# Designing a minibinder against a bacterial pleckstrin homology domain

The surface in question combines exposed strands, a helical patch and neighbouring loops on a bacterial pleckstrin homology domain-containing protein from Micrococcales. A 91-residue minibinder covers it. All structures and binding effects here come from computation, and none has been measured at the bench.

Target sequence: MTQVSYGPEGVDIRFPGWEATMAGRGFLRVPISALLSARVEPGWTSEILGMRSGLVVSGYRKLGTFTHPSGVRRLVSMKRGVPLLRLSTVRGETGFDEILLSTDDAHRIAQAIHRSAAR

Starting binder: DYEEYLNSRELEKLFRMFERFLDYKARLLNSDFFEKYELKLNELKRSKDNYSDKELLRRFEDFFDEFMEEFAEFAKRNGLNFPDFMYIEDQ

Predicted starting complex, target first:
Amino acid sequence: MTQVSYGPEGVDIRFPGWEATMAGRGFLRVPISALLSARVEPGWTSEILGMRSGLVVSGYRKLGTFTHPSGVRRLVSMKRGVPLLRLSTVRGETGFDEILLSTDDAHRIAQAIHRSAAR
Amino acid sequence: DYEEYLNSRELEKLFRMFERFLDYKARLLNSDFFEKYELKLNELKRSKDNYSDKELLRRFEDFFDEFMEEFAEFAKRNGLNFPDFMYIEDQ
């Protein structure tokens, strides 16, 4: 399961085992300076994400990079039934416009990000 | 608790998609590697009346993670590009 944590350095994302091959990396840090916004969605999105590099199991799992025809590029690790953390990031710093992460900690992380921004 | 799980119909569709995927890859790659996972999936399908949809999905997830880990190693040993094989869709 993709591991997501938030701390002083930003959002850390780890892709264990076989997930790393599908994601094209074992680790990504979204530094605080690159973290534009965060929100939680109730679960699965049927949003058309574009051209895939990675895993799709229809209605259950998406893992990899998705490039929409509009040019929007996303890193996605999504599993049906797990809250979805949607991050908007500075593309020049992370390689992605958005990062979509299914994690049981989605609400806690989003709240922590918002508390930091309010300061 | 917030829970948005696959219902029984969606779970049956997921099992059918994965069963067809395993069968197709076994034939395409001409390998008995997939036999173990076909058997495990059949055991899971036979047990469906013993578990709630939530528990059945959790058991599928354990099976899926085991398969993906072993298939990644199988692909590495055989010089295959693992991501090229992982598009599982209902058609």

Initially, the binder's helix 3 lies across target W18, L55, V57 and Y60, its C-terminal strand pairs with target V56 and S58, and its N-terminal loop reaches target P42, R80 and G81. Edits always refer to the binder. Each mutant is compared with the parent, meaning the best design up to that point.

## The N-terminal loop, helix 3 and the paired strand

Mutant 1 combines Y2I and L57M, and predicted binding is essentially unchanged. Isoleucine takes over tyrosine's contact with target P42, while methionine replaces leucine against target Y60. Both spots seem to accept another hydrophobic side chain in this pose. The parent stays.

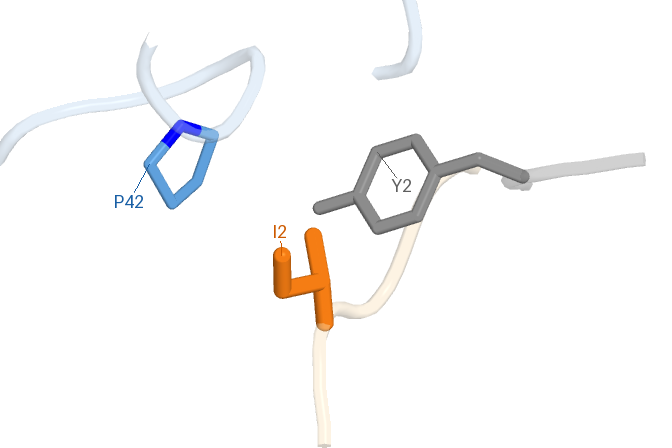
Y2I beside target P42, with the old binder overlaid on the new pose; close-ups show the old side chain in gray, the new one in orange and target residues in blue. In every panel, a dashed line is a polar contact in that particular model; a bond that most other predictions lack is treated as absent in the text.

With M68R and Y87R, mutant 2 suffers a large predicted loss. In the parent, M68 rests against target W18 and L55, and Y87 against target R52 and V56. The mutant cannot be placed reliably, so its contacts are unknown. Charge in a hydrophobic patch, or repulsion from target R52, could be responsible.

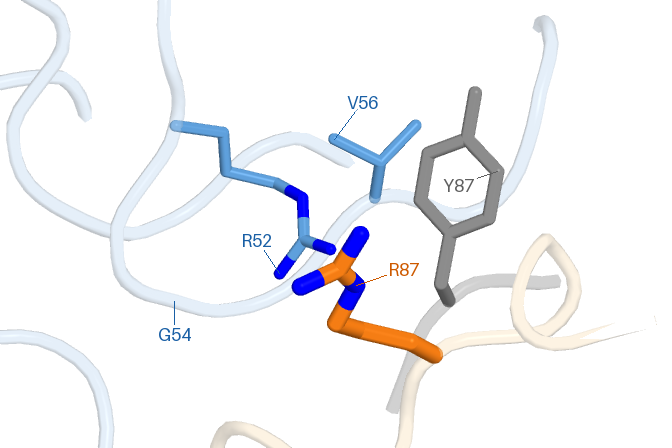
Y87R near target R52, G54 and V56, with the mutant overlaid on the earlier pose.

E4A, in mutant 3, makes no real difference to computed binding. The hydrogen bond to target G81 runs from backbone to backbone, so alanine makes it just as glutamate does. The edit is not kept.

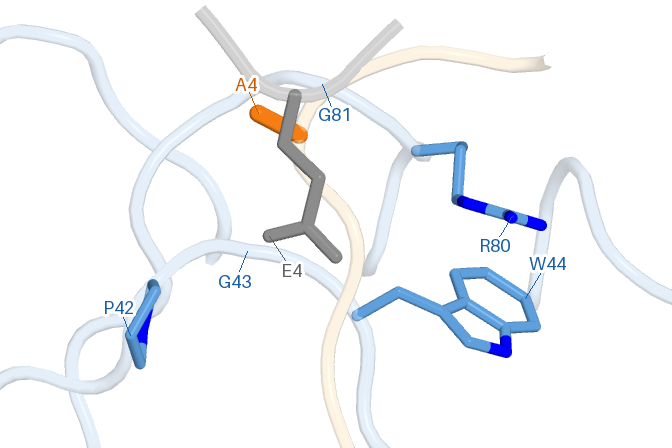
E4A with target P42, G43, W44, R80 and G81.

Mutant 4 carries F60A, and the modelled interface deteriorates sharply. The binder's phenylalanine lies against target Y60, which alanine no longer holds on to. Backbone hydrogen bonds from binder M86 to target V56 and from binder I88 to target S58 also disappear, suggesting that this ring helps seat the whole binder.

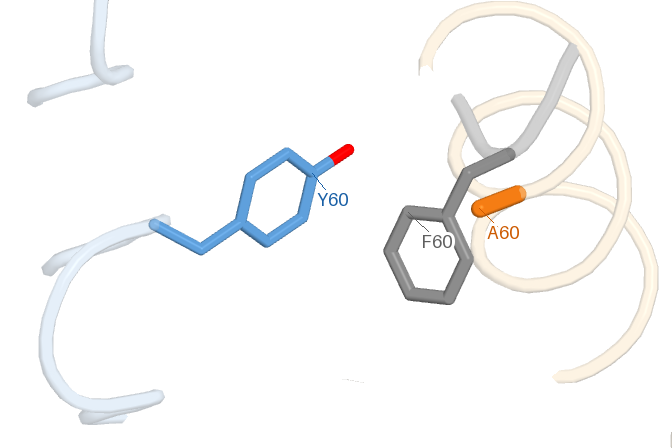
Binder edit F60A beside target Y60.

Y5P gives mutant 5 a predicted gain. The tyrosine has no lasting target contact, and proline only grazes target G81. Nearby, however, binder E3 now meets target P42, and binder E4 gains a backbone hydrogen bond to target R80. Proline restricts the backbone and may hold the loop in a useful shape. This becomes the parent.

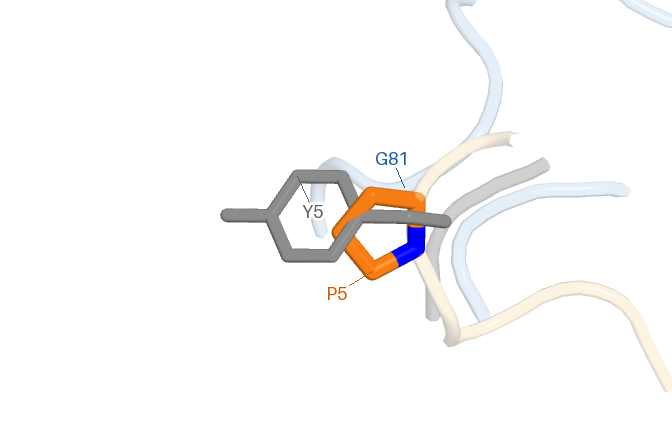
Y5P beside target G81.

## Around the target's strand edge and hydrophobic patch

Mutant 6 pairs D84K with F85N, and computed binding goes up. Neither original residue engages the target steadily. Now K84 forms a backbone hydrogen bond with target G54, and N85 hydrogen-bonds to target S53 and the G54 backbone. Binder M86 also pairs with that glycine.

This longer run of hydrogen bonds plausibly outweighs the losses, which include the salt bridge from binder E61 to target K79. Both edits are carried forward, with their separate contributions unresolved.

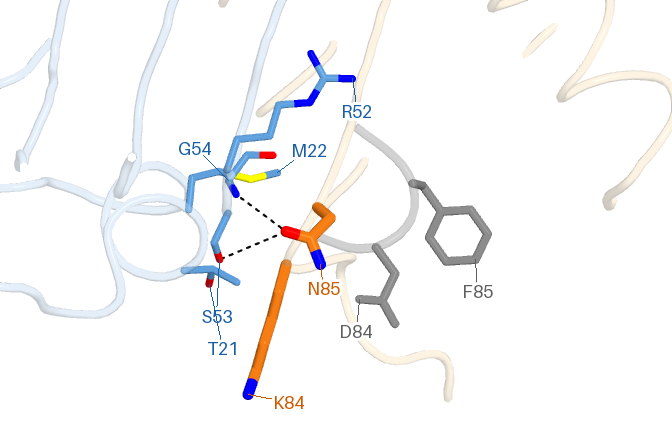
F85N and D84K near target T21, M22, R52, S53 and G54, with the old binder overlaid on the new pose.

Predicted binding is reduced by A72F in mutant 7. Alanine just brushes target W18, whereas phenylalanine covers target W18, T21 and M22. But binder F82 loses its contacts with that tryptophan and methionine, and N85 loses its bond to target S53. The new ring appears to compete for a site that is already filled.

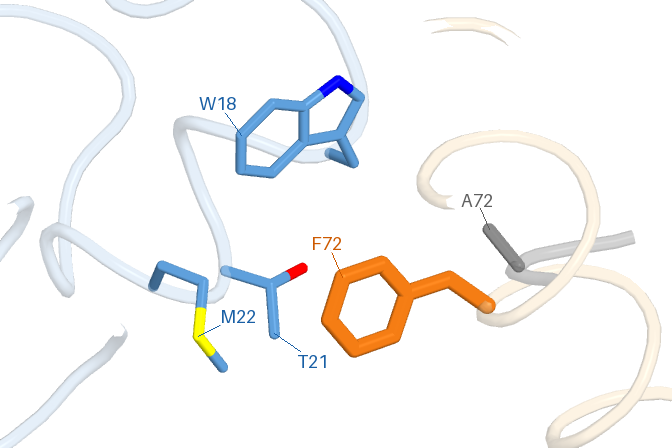
A72F with target W18, T21 and M22.

For mutant 8, F64L with D90E, the result is a predicted loss. F64 spans target W18, L55, V57 and Y60, while leucine only skims the last of these. Position 90 gives up a faint contact with target S58. Helix 3 gains polar contacts, but they apparently cannot compensate. Losing the central ring is the likelier cause, though it is not tested alone.

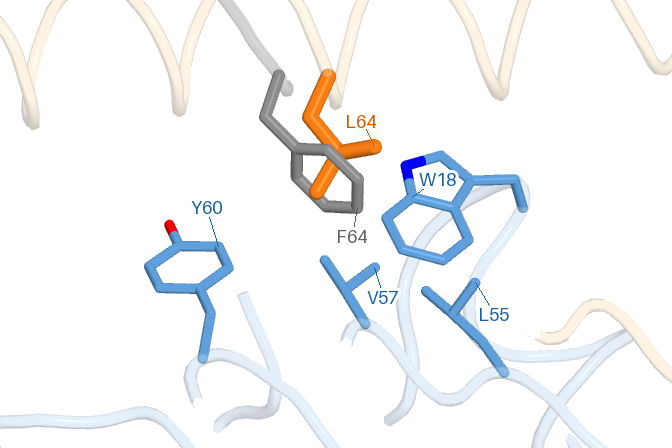
F64L among target W18, L55, V57 and Y60.

Mutant 9 introduces E10R and P83V, and computed binding goes down. E10's salt bridge with target R80 gives way to an arginine pressed against another positive charge. Valine, like proline, has only a light contact with target T21 and M22. Repulsion is a reasonable explanation, although binder F82 also leaves target W18 and other contacts shift.

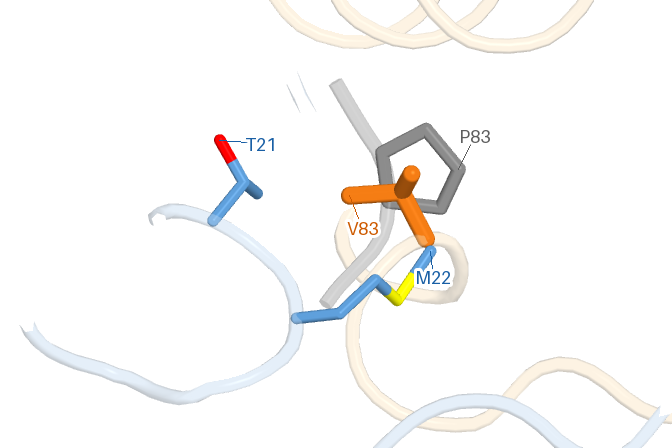
P83V beside target T21 and M22.

The modelled interface deteriorates in mutant 10, which carries P83E, K84D and M86I. Glutamate settles against target M22, but position 84 loses its backbone bond to target G54. I86 keeps methionine's contacts with target M22 and L55 without its backbone bonds to target G54 and V56. N85 loses its hydrogen bonds too, so the pairing seems to come undone, with no single edit clearly responsible.

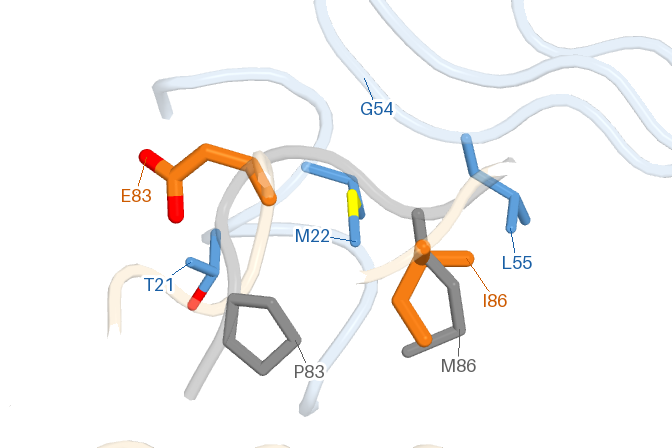
M86I and P83E with target T21, M22, G54 and L55.

Mutant 11 takes M86I alone and leaves predicted binding about level. Isoleucine preserves the contacts with target M22 and L55 and the backbone bonds to target G54 and V56. The previous loss therefore probably involves the edits at 83 or 84. The parent retains methionine.

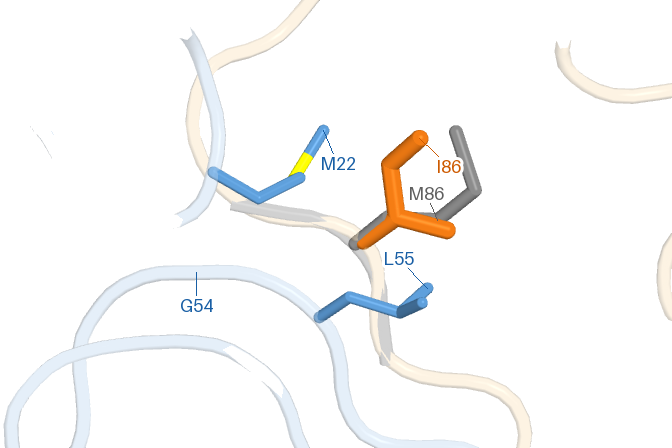
M86I with target M22, G54 and L55.

With N85L in mutant 12, predicted binding is reduced. Leucine cannot reproduce the amide's hydrogen bonds to target S53 and G54, and it finds no steady contact of its own. Binder M86 also loses its bond to target G54. This single edit supports a real role for asparagine in securing the end of the strand.

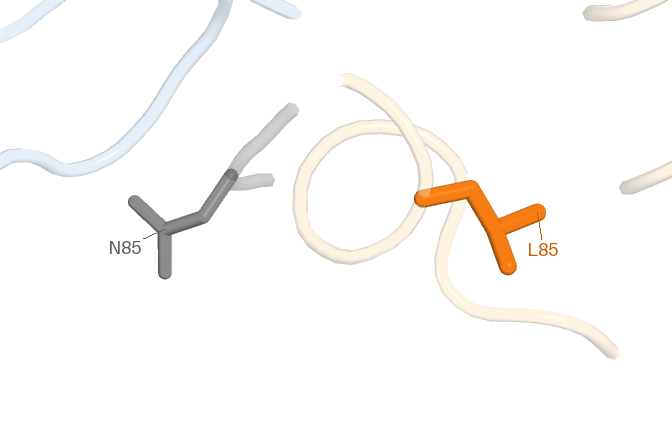
N85L, with the old binder overlaid on the new pose and no target residue close enough to draw.

## Helix 3 and the contacts around target R80

Computed binding holds steady for mutant 13, E73N. Neither side chain at this helix 3 position engages the target consistently, which fits the lack of an effect. The edit is dropped.

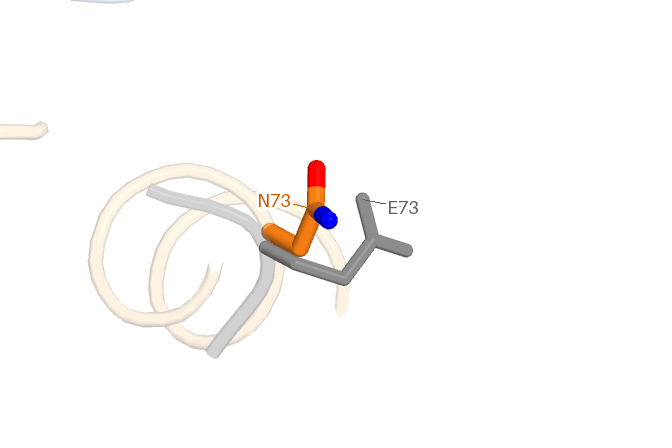
E73N, with no target residue close enough to draw.

Mutant 14 brings together E3Y, E10L and E61D, and the modelled interface improves. Position 3 moves from target G81 to lie against target P42 and G43, surfaces that suit a flat ring. L10 trades the salt bridge to target R80 for nonpolar contact, while binder E4 now supplies a salt bridge to that arginine. D61 keeps contact with target Y60, adds a hydrogen bond to it and pairs with target K79.

Binder F64 also reaches target R61, and binder D65 forms a salt bridge with it. The gain cannot be assigned to any one edit, and all three enter the parent.

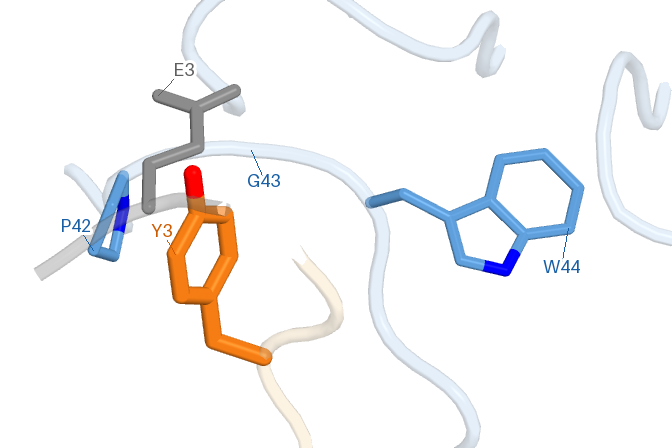
E3Y with target P42, G43 and W44, with the old binder overlaid on the new pose.

## The target's helical patch

M68L and K84L together produce a predicted loss in mutant 15. Position 68 still lies against target W18, and position 84, only loosely engaged in this parent, still skims target T21, M22 and G54. The contacts do not explain the result.

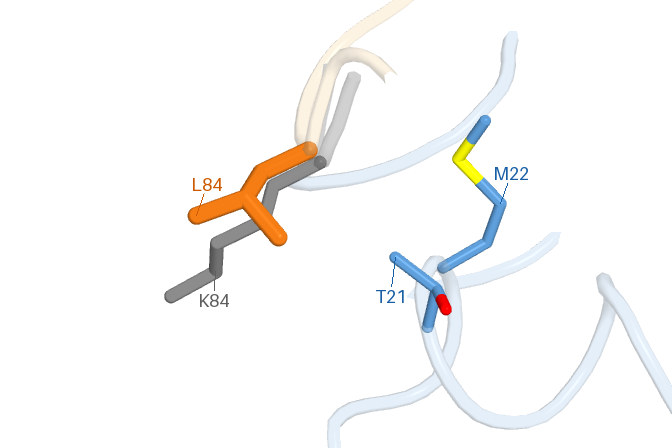
K84L near target T21 and M22.

Mutant 16 tries A72F on the current parent, and computed binding goes down. Alanine's slight contact with target W18 again expands to cover target W18, T21 and M22, while binder F82 loses the tryptophan and methionine and N85 loses target S53. New backbone hydrogen bonds elsewhere do not make up for this. The repeat strengthens the case for crowding.

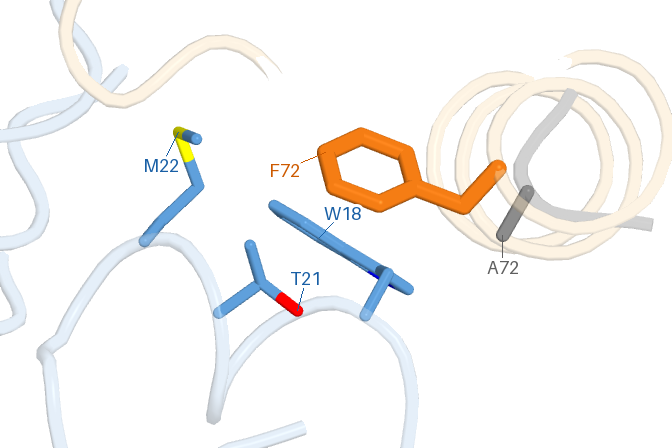
A72F against target W18, T21 and M22.

## The N-terminal loop and the C-terminal strand

In mutant 17, Y2E and L6A reduce predicted binding. Y2 in this parent lies along target T45, S46 and E47, with backbone hydrogen bonding to S46. Glutamate keeps only a faint contact with that serine and may be repelled by target E47. Alanine drops L6's slight contact with target R80, and binder Y3 leaves target P42. Position 2 looks the likelier cause, and it has more to lose here than in mutant 1.

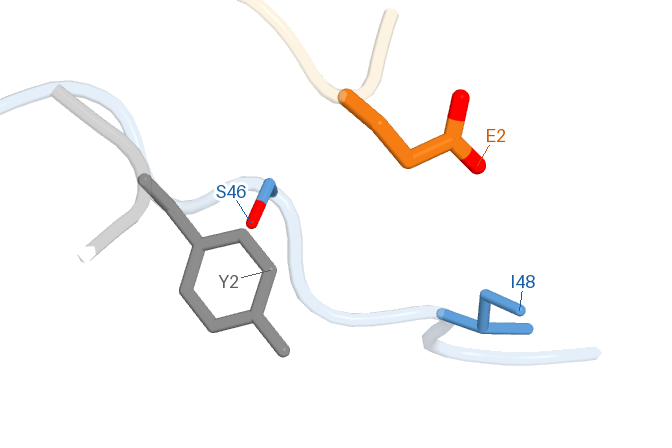
Y2E near target S46 and I48, with the old binder overlaid on the new pose.

Mutant 18, E4D with Y87H, shows no clear predicted gain or loss. Aspartate retains glutamate's packing and backbone bond with target W44, as well as its backbone bond and salt bridge with target R80. Histidine still rests on target R52 and V56, but hydrogen-bonds to the backbone of target G54 instead of R52. Similar chemistry seems sufficient, and the parent stays.

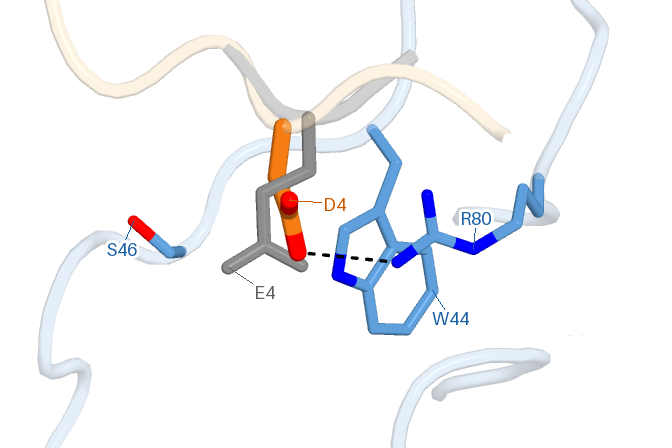
E4D with target W44, S46 and R80.

K84D and M86I leave predicted binding about the same in mutant 19. Aspartate skims target T21, M22 and G54 as lysine does. Isoleucine keeps target L55 and the backbone bonds to target G54 and V56, and adds contact with target M22. The bonds from N85 to target S53 and from Y87 to target R52 vanish at little apparent cost. Unlike in mutant 10, the pairing survives, which casts suspicion on P83E, although the parents differ.

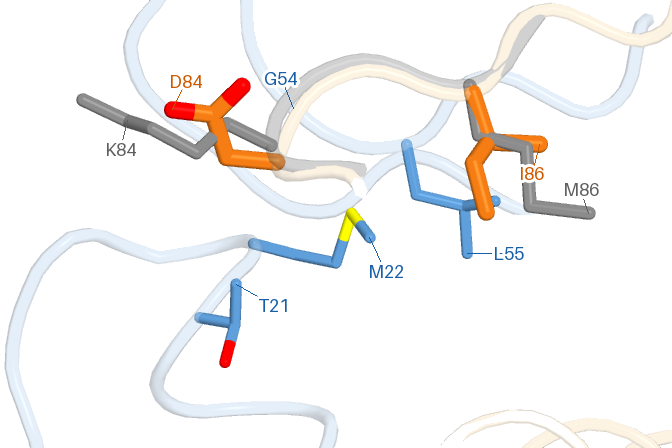
M86I and K84D with target T21, M22, G54 and L55.

## What this target wants from a binder

The best design overall is mutant 14, carrying E3Y, Y5P, E10L, E61D, D84K and F85N. Its predicted binding is greatly improved over the start, and its interface is modelled with confidence.

Final binder: DYYEPLNSRLLEKLFRMFERFLDYKARLLNSDFFEKYELKLNELKRSKDNYSDKELLRRFDDFFDEFMEEFAEFAKRNGLNFPKNMYIEDQ

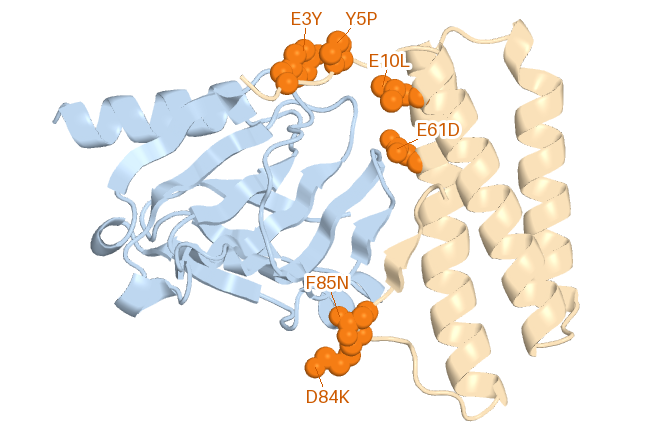
The final complex, with the target in pale blue, the binder in pale orange and side chains that differ from the start as orange spheres.

The predictions favor an aromatic core: binder F60 against target Y60, F64 across target W18, L55, V57 and Y60, and F82 over target W18, T21 and M22. Methionine remains the best-supported choice at binder 68, and position 72 does better small, apparently leaving room for F82.

Along the target's strand edge, they favor intact backbone pairing through binder 86 and 88, with asparagine at 85 reaching target G54. Position 86 accepts methionine or isoleucine, 87 tolerates tyrosine or histidine, and 84 need not be positively charged.

At the N-terminus, the favored arrangement is proline at binder 5 with tyrosines at 2 and 3 along the target loop from P42 to E47. Acidic residues at binder 4, 61 and 65 complement target R80, K79 and R61, respectively, and leucine at binder 10 can sit against target R80.

The predictions argue most directly against stripping the ring from binder 60, adding bulk at 72 and putting leucine at 85. Combined edits also caution against shrinking 64, placing glutamate at 2 or 83, introducing arginine at 10, 68 or 87, and putting leucine at both 68 and 84.